# Side-chain swaps in a nanobody against a Nocardia MmcQ/YjbR protein

The target is an MmcQ/YjbR family DNA-binding protein from Nocardia.

Target sequence: MTATGDDVRSYALALPATTEEFAWGMPIFKVERRLFLTLPEDETSMAVRCPVVDRDELVQAEPDKFWIAGHEANNPWVRVRLAALDDLAEMRDIVLDSWRLAAPASLVADTVEAS

Starting nanobody, numbered sequentially along its chain: QVQLVETGGGLVQTGGSLRLSCKASGRDFVLIYSGWFRQAPGKERDFVAKINWDGDSITYADSVKGRFTISRDNASNMVYLLMNNLKPEDTAVYYCAALVFELGYPYGLTPETYWGQGTQVTVSS

In silico complex, binder last:
């Protein structure tokens, strides 16, 4: 089962305090004004916050799923190939992790207890 | 902060060609898209073309497809617009623009759009 850009969008917008904006036609998603997710125009990939050490480990372990754009090497940001993800649950986990990195700590605490 | 500087505008006859150039400079930013917009007198600024940093995602306005070509040189932080088969309706001030993520504490990646000063292109009949 392959996640689509619509699946990503629907999940992201259900997260607390999350809004969609457009930067030059590209959907971008913010929690309380902090960017955590983008959908490039063809929506075959997404990009999310990911600490550099963790990102480097993900790219090494699963290069079919994750990559680093050349000029983004120093950013805590990773590209994700949607068709390569195992299922929608994996997509949701990746988006939620990025949201947690951008959201205020109090909001994260209120949300994470729901499993 | 990002600074964009355009060159290459001027007067050209219908059917002629011009190449616009734009140099991006500054620090603490990541360039996501580069592009060209144009504004004719009395009109809103209109999209012309955009290209992502990797060069593999290019979009043109319908009115310029097949005539204009956007390209980039990442080593020099240059973006170009080659305009062929120019028509009087292409007369406008052309603006280089960039979407960047600014690297700023504490928020990190902040999307911002920067604009150049504009360069006049005039296409005579």
């Amino acid at each position: 089962m392959t996640a689509t850009g619509d699946d990503v969008r629907s999940y992201a917008l259900a997260l607390p305090a999350t809004t969609e904006e457009f930067a030059w036609g590209m959907p971008i998603f913010k929690v309380e004004r902090r960017l955590f997710l983008t959908l490039p125009e063809d929506e075959t990939s997404m990009a999310v916050r990911c600490p550099v050490v963790d990102r480097d480990e993900l790219v090494q372990a699963e290069p079919d799923k994750f990559w680093i754009a050349g000029h983004e090497a120093n950013n805590p940001w990773v590209r994700v190939r949607l068709a390569a993800l195992d299922d929608l649950a994996e997509m949701r986990d990746i988006v939620l992790d990025s949201w947690r990195l951008a959201a205020p700590a109090s909001l994260v605490a209120d949300t994470v207890e729901a499993s | 902060q990002v600074q964009l500087v355009e060159t290459g505008g001027g007067l050209v006859q219908t059917g002629g060609s011009l190449r616009l150039s734009c140099k991006a400079s500054g620090r603490d930013f990541v360039l996501i898209y580069s592009g060209w917009f144009r504004q004719a007198p009395g009109k809103e600024r209109d999209f012309v073309a955009k290209i992502n940093w990797d060069g593999d995602s290019i979009t043109y306005a319908d009115s310029v497809k097949g005539r204009f070509t956007i390209s980039r040189d990442n080593a020099s932080n240059m973006v170009y617009l080659l305009m062929n088969n120019l028509k009087p309706e292409d007369t406008a001030v052309y603006y280089c623009a960039a979407l960047v993520f600014e690297l700023g504490y504490p928020y990190g990646l902040t999307p911002e759009t920067y604009w150049g000063q504009g360069t006049q292109v005039t296409v005579s009949s």

However believable, the structures and binding effects here are computed, not measured.

## CDR1 and the residues around target W24

Does the V30I candidate bind more tightly or more loosely than the starting nanobody?

Prediction: More tightly. In CDR1, valine rests against target H71, whereas isoleucine meets target E72 and N75. Binder Y107 also picks up target R33. The extra carbon probably fits this target loop better. V30I becomes the baseline, the best design so far, on which new swaps are made.

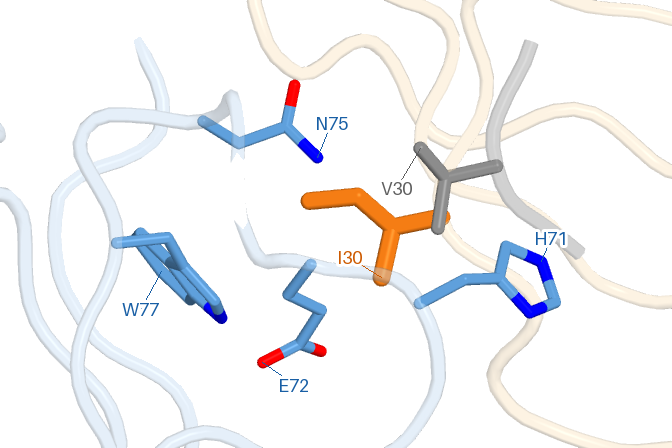
V30I beside target H71, E72 and N75, with the old side chain gray, the new one orange and target residues blue. Each close-up shows one of several predicted models, with close polar atoms joined by dashes; some don't hold up in repeat predictions, and the text doesn't count them.

Does G35L/L99F reduce binding?

Prediction: Yes, sharply. In the baseline, binder G35 grazes target W24, and L99 in CDR3 lies against target A23 and W24. The candidate has no reliable pose. The larger side chains may crowd the tryptophan, but this pair alone cannot apportion blame.

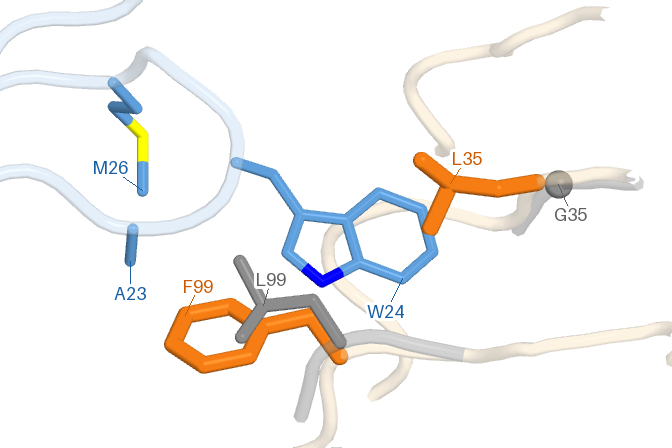
G35L/L99F laid onto the earlier pose, near target A23, W24 and M26.

Is I32V expected to increase affinity?

Prediction: Yes, an increase is expected. This CDR1 isoleucine only skims target M26, E72 and R79, while valine settles against M26. Binder L109 also gains target L35. A shorter hydrophobic side chain may seat more easily by the methionine. I32V joins the baseline.

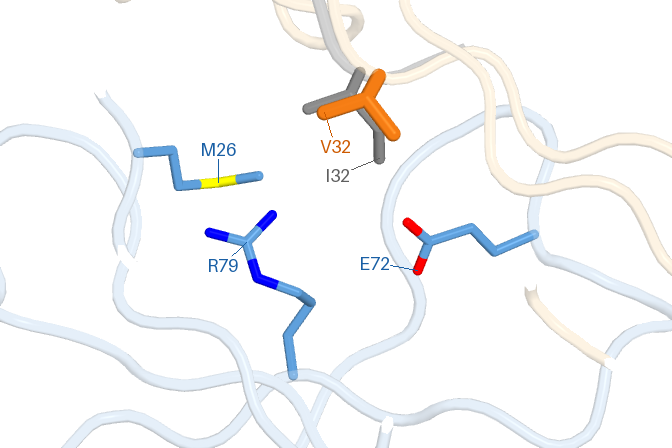
I32V with target M26, E72 and R79.

Does T113N help, hurt or make no difference?

Prediction: It hurts badly. The CDR3 threonine both hydrogen-bonds to target W24 and nestles against it; asparagine keeps only the bond. Binder I30 gains target H71, but CDR3 loses links to target R33 and R49. Threonine's methyl group may supply a fit that an amide cannot.

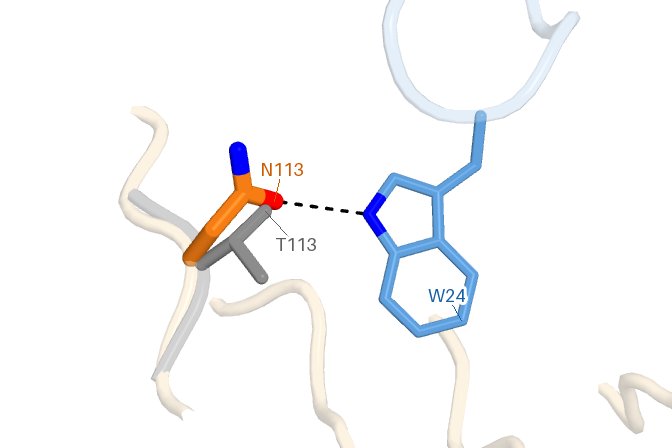
T113N with target W24.

## The target's arginines and its W24 patch

Does L103T/Y107G tighten or loosen binding relative to the baseline?

Prediction: It tightens it. Threonine keeps leucine's contact with target N75. Glycine retains the backbone hydrogen bond to target R49 but gives up tyrosine's contacts with target R33 and R34, and binder L109 leaves target L35. These losses do not explain the gain, and neither swap can take sole credit. Both are carried forward.

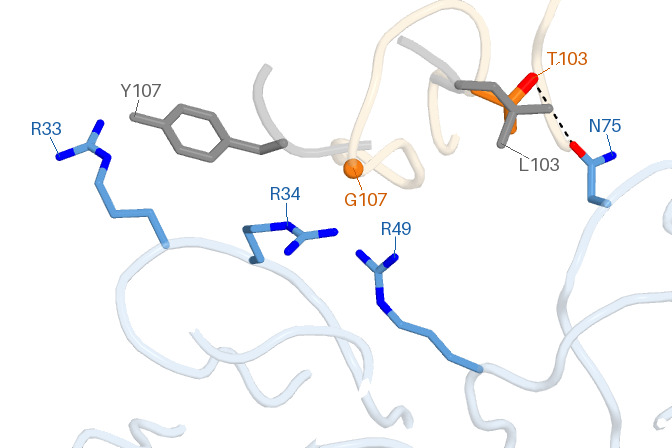
L103T/Y107G with target R33, R34, R49 and N75.

Does P106D weaken binding?

Prediction: Yes, it does. The CDR3 proline has no lasting target contact, and aspartate forms a salt bridge with target R34. However, binder F101, T103 and G107 lose their respective holds on target W77, N75 and R49. Proline's rigid ring may shape the loop for those neighbours.

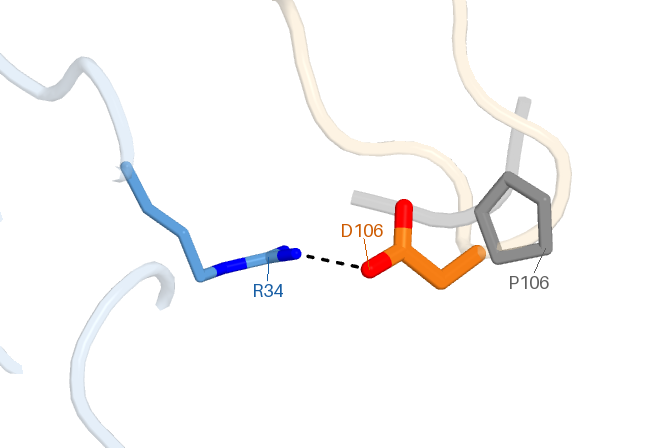
P106D with target R34.

Should Y33E raise affinity?

Prediction: No, a large drop is expected. The CDR1 tyrosine lies against target W24 and M26 and hydrogen-bonds to target E41. With glutamate, no dependable pose emerges. Removing the ring and bringing a negative charge near E41 are both plausible causes.

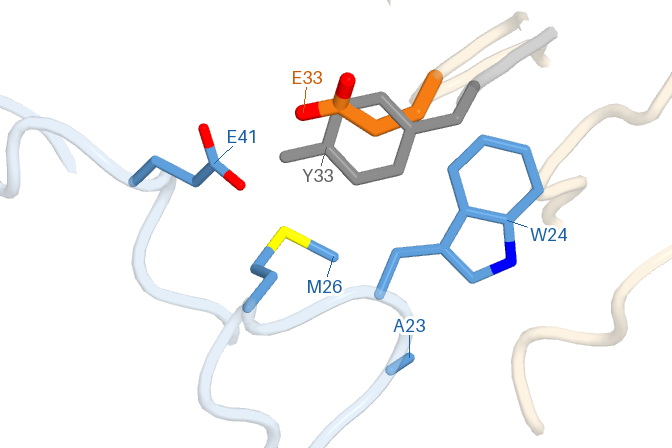
Y33E with target W24, M26 and E41.

Is G107A helpful, harmful or neutral?

Prediction: Neutral. Glycine's backbone bonds to target R49, whereas alanine merely brushes target R34. That particular bond seems dispensable when the other contacts survive. The baseline keeps glycine.

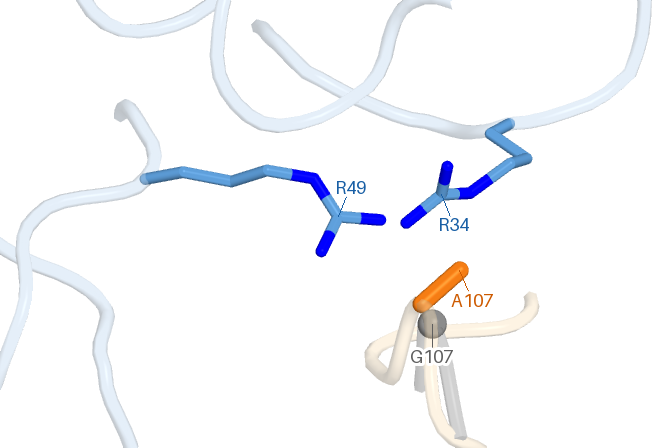
G107A with target R34 and R49.

Does the G35Y candidate hold the target more tightly or more loosely?

Prediction: Far more loosely. Glycine sits just within reach of target W24, and the tyrosine candidate cannot be placed with confidence. The absence of a side chain here probably leaves room for the target's tryptophan.

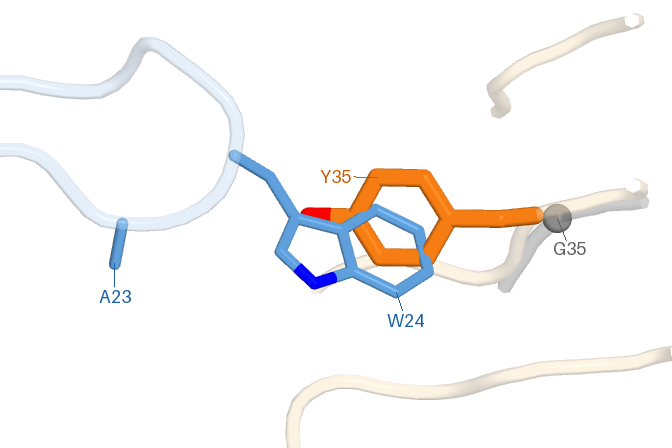
G35Y laid onto the earlier pose, near target A23 and W24.

## CDR2 and the length of CDR3

Does D54E/G104L reduce binding?

Prediction: No, binding holds. Neither original residue engages the target steadily. Glutamate in CDR2 only just reaches target A69 and R79, and leucine in CDR3 finds no lasting partner. Both positions appear peripheral, and neither swap is kept.

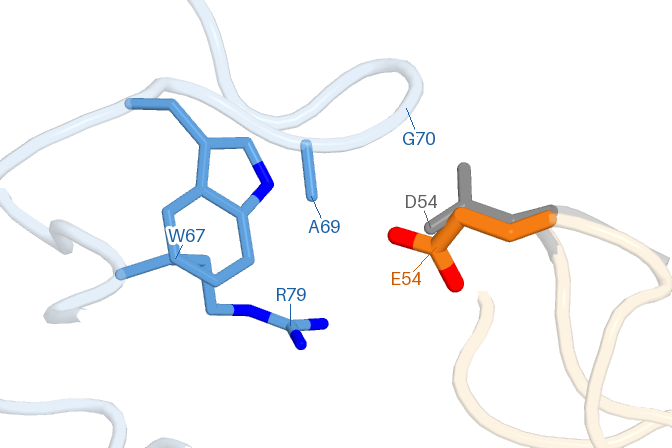
D54E with target A69 and R79.

Is higher affinity expected from L109D?

Prediction: No, a steep decrease is expected. The CDR3 leucine presses against target R49 and W77; aspartate makes only glancing contact with target R34, L35 and R49. Binder L31, F101 and P111 also lose target H71, W77 and K30, respectively. Despite the nearby arginines, this spot seems to need hydrophobic bulk more than negative charge.

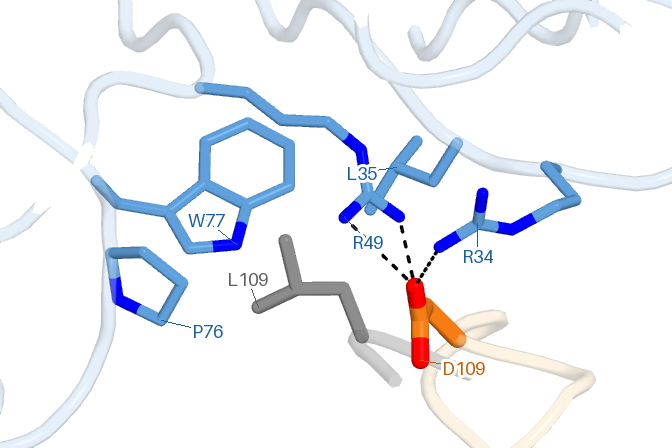
L109D with target R34, L35, R49 and W77.

How does A98S rate: help, harm or neither?

Prediction: Neither. Alanine and serine both sit at the fringe of target W24, so a small hydroxyl seems easy to accommodate. Binder I30 gains target H71 without evident benefit, and the baseline stands.

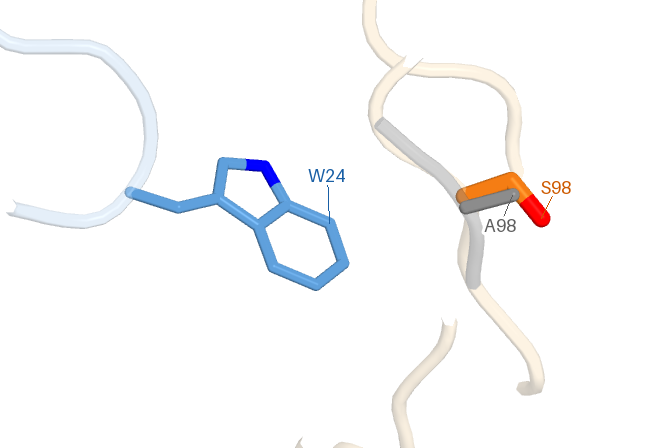
A98S with target W24.

Is binding tighter or looser with W53M/G108Y?

Prediction: Much looser. Methionine in CDR2 still meets target H71, as tryptophan does. Tyrosine trades glycine's backbone bond to target R49 for contact with target P76, while binder T103 loses target N75 and binder G107 loses its own bond to R49. A distorted CDR3 could be responsible, though removing the tryptophan may also matter.

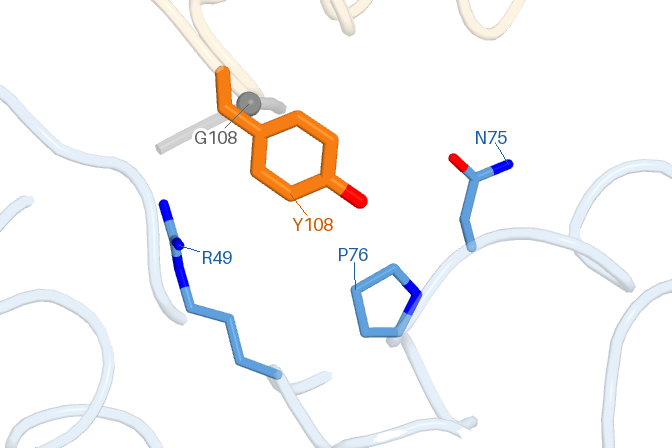
G108Y with target R49, N75 and P76.

## Around target N75, R34 and W24

Does I30S weaken binding?

Prediction: Yes, greatly. Serine keeps isoleucine's contact with target E72 and hydrogen-bonds to target N75 instead of resting against it. Binder G108 and L109 lose target R49, and binder P111 exchanges target K30 for L35. Taken with the valine result, this suggests that position 30 benefits from nonpolar bulk.

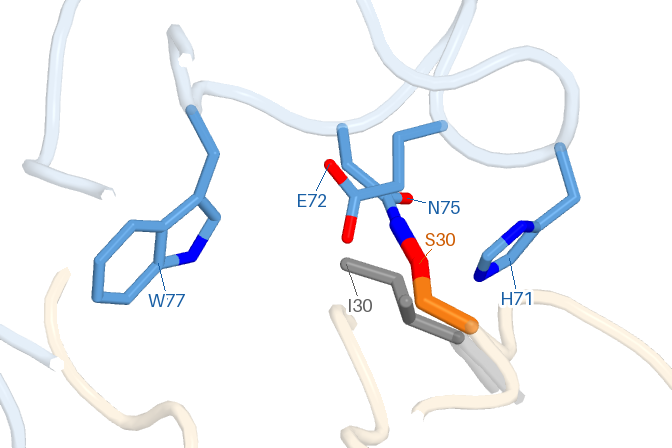
I30S with target E72 and N75.

Is D54E/P106D expected to improve affinity?

Prediction: No, a decrease is expected. From positions with no steady contact, glutamate grazes target R79 and aspartate pairs with target R34. The same CDR3 contacts with target W77, N75 and R49 disappear as with P106D alone, which points to the proline swap as the cause.

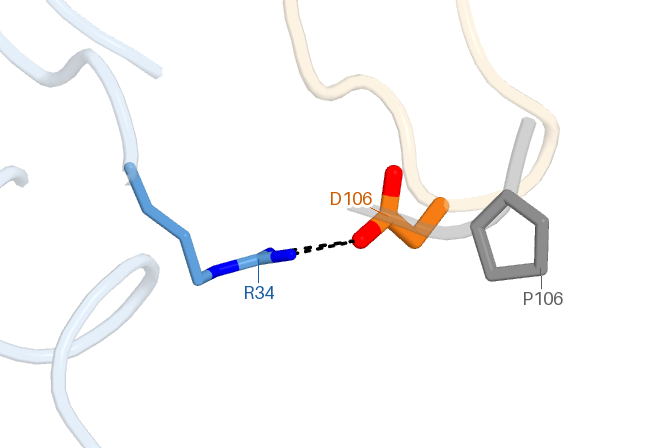
P106D with target R34.

Does W53Y/T103I help, hurt or leave binding unchanged?

Prediction: It hurts severely. Binder positions 53 and 103 still meet target H71 and N75, respectively, but binder G108 and L109 lose target R49. Both candidates that replace W53 fare poorly, yet each carries another swap, so the tryptophan's role remains uncertain.

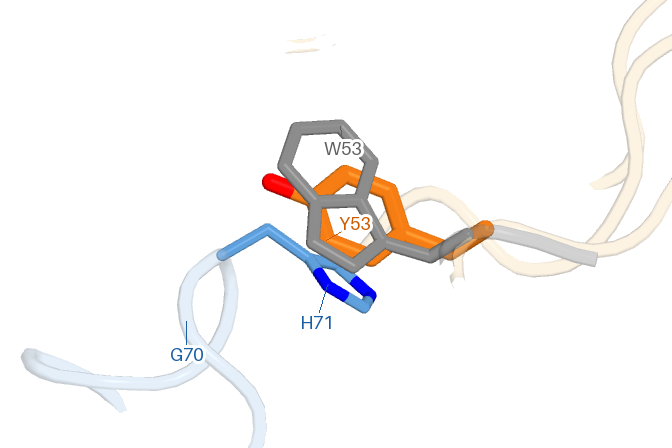
W53Y with target G70 and H71.

Does G35L on its own bind more tightly or more loosely than the baseline?

Prediction: Far more loosely. Where glycine lightly touches target W24, leucine leaves no trustworthy pose. As with tyrosine, crowding is the likely reason, and this swap could by itself account for the G35L/L99F result.

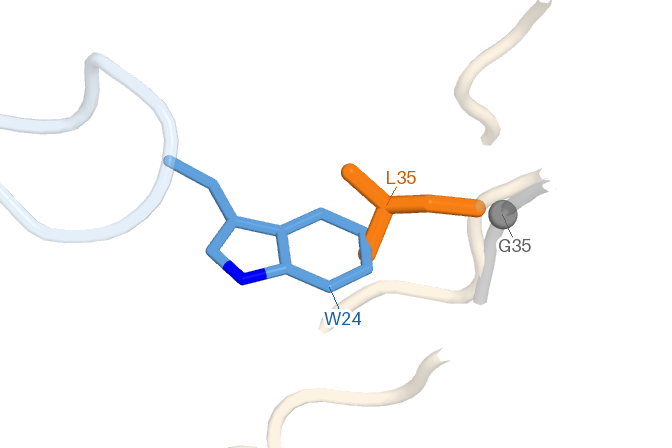
G35L laid onto the earlier pose, near target W24.

## The whole interface

The best design is V30I/I32V/L103T/Y107G. It is predicted to bind far better than the starting nanobody, with moderate confidence in the modelled interface.

Final sequence: QVQLVETGGGLVQTGGSLRLSCKASGRDFILVYSGWFRQAPGKERDFVAKINWDGDSITYADSVKGRFTISRDNASNMVYLLMNNLKPEDTAVYYCAALVFETGYPGGLTPETYWGQGTQVTVSS

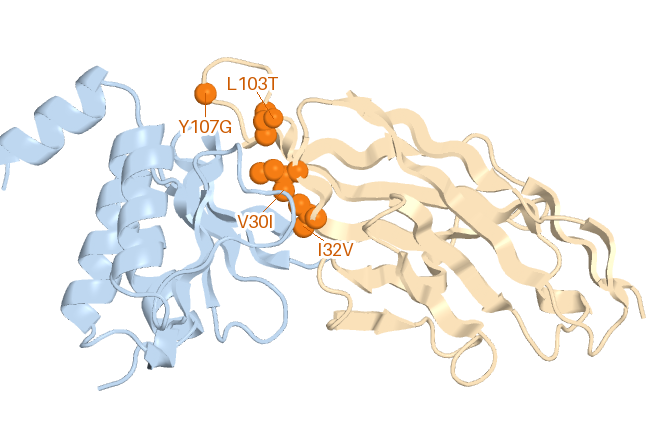
The final complex, with the target pale blue, the binder pale orange and side chains that differ from the start as orange spheres.

The predictions favor a binder that surrounds target W24 without crowding it. That means an aromatic Y33, which also bonds to target E41, a threonine at 113 and nothing bulky at 35. Binder F37, K50, A97 and L99 complete this patch, though none is tested alone. Beside target M26, valine is preferred to isoleucine at binder position 32.

Along the target's H71 to N75 loop, the predictions favor hydrophobic isoleucine at binder position 30 over valine or serine. Binder W53 and T103 are prudent to keep, although the evidence comes only from paired swaps.

In CDR3, they favor hydrophobic L109 against target R49 and W77, proline at 106, a small residue at 107 and, less certainly, glycine at 108. They argue against acidic residues at binder positions 33, 106 and 109, and against gaining a salt bridge or hydrogen bond at the expense of the surrounding fit.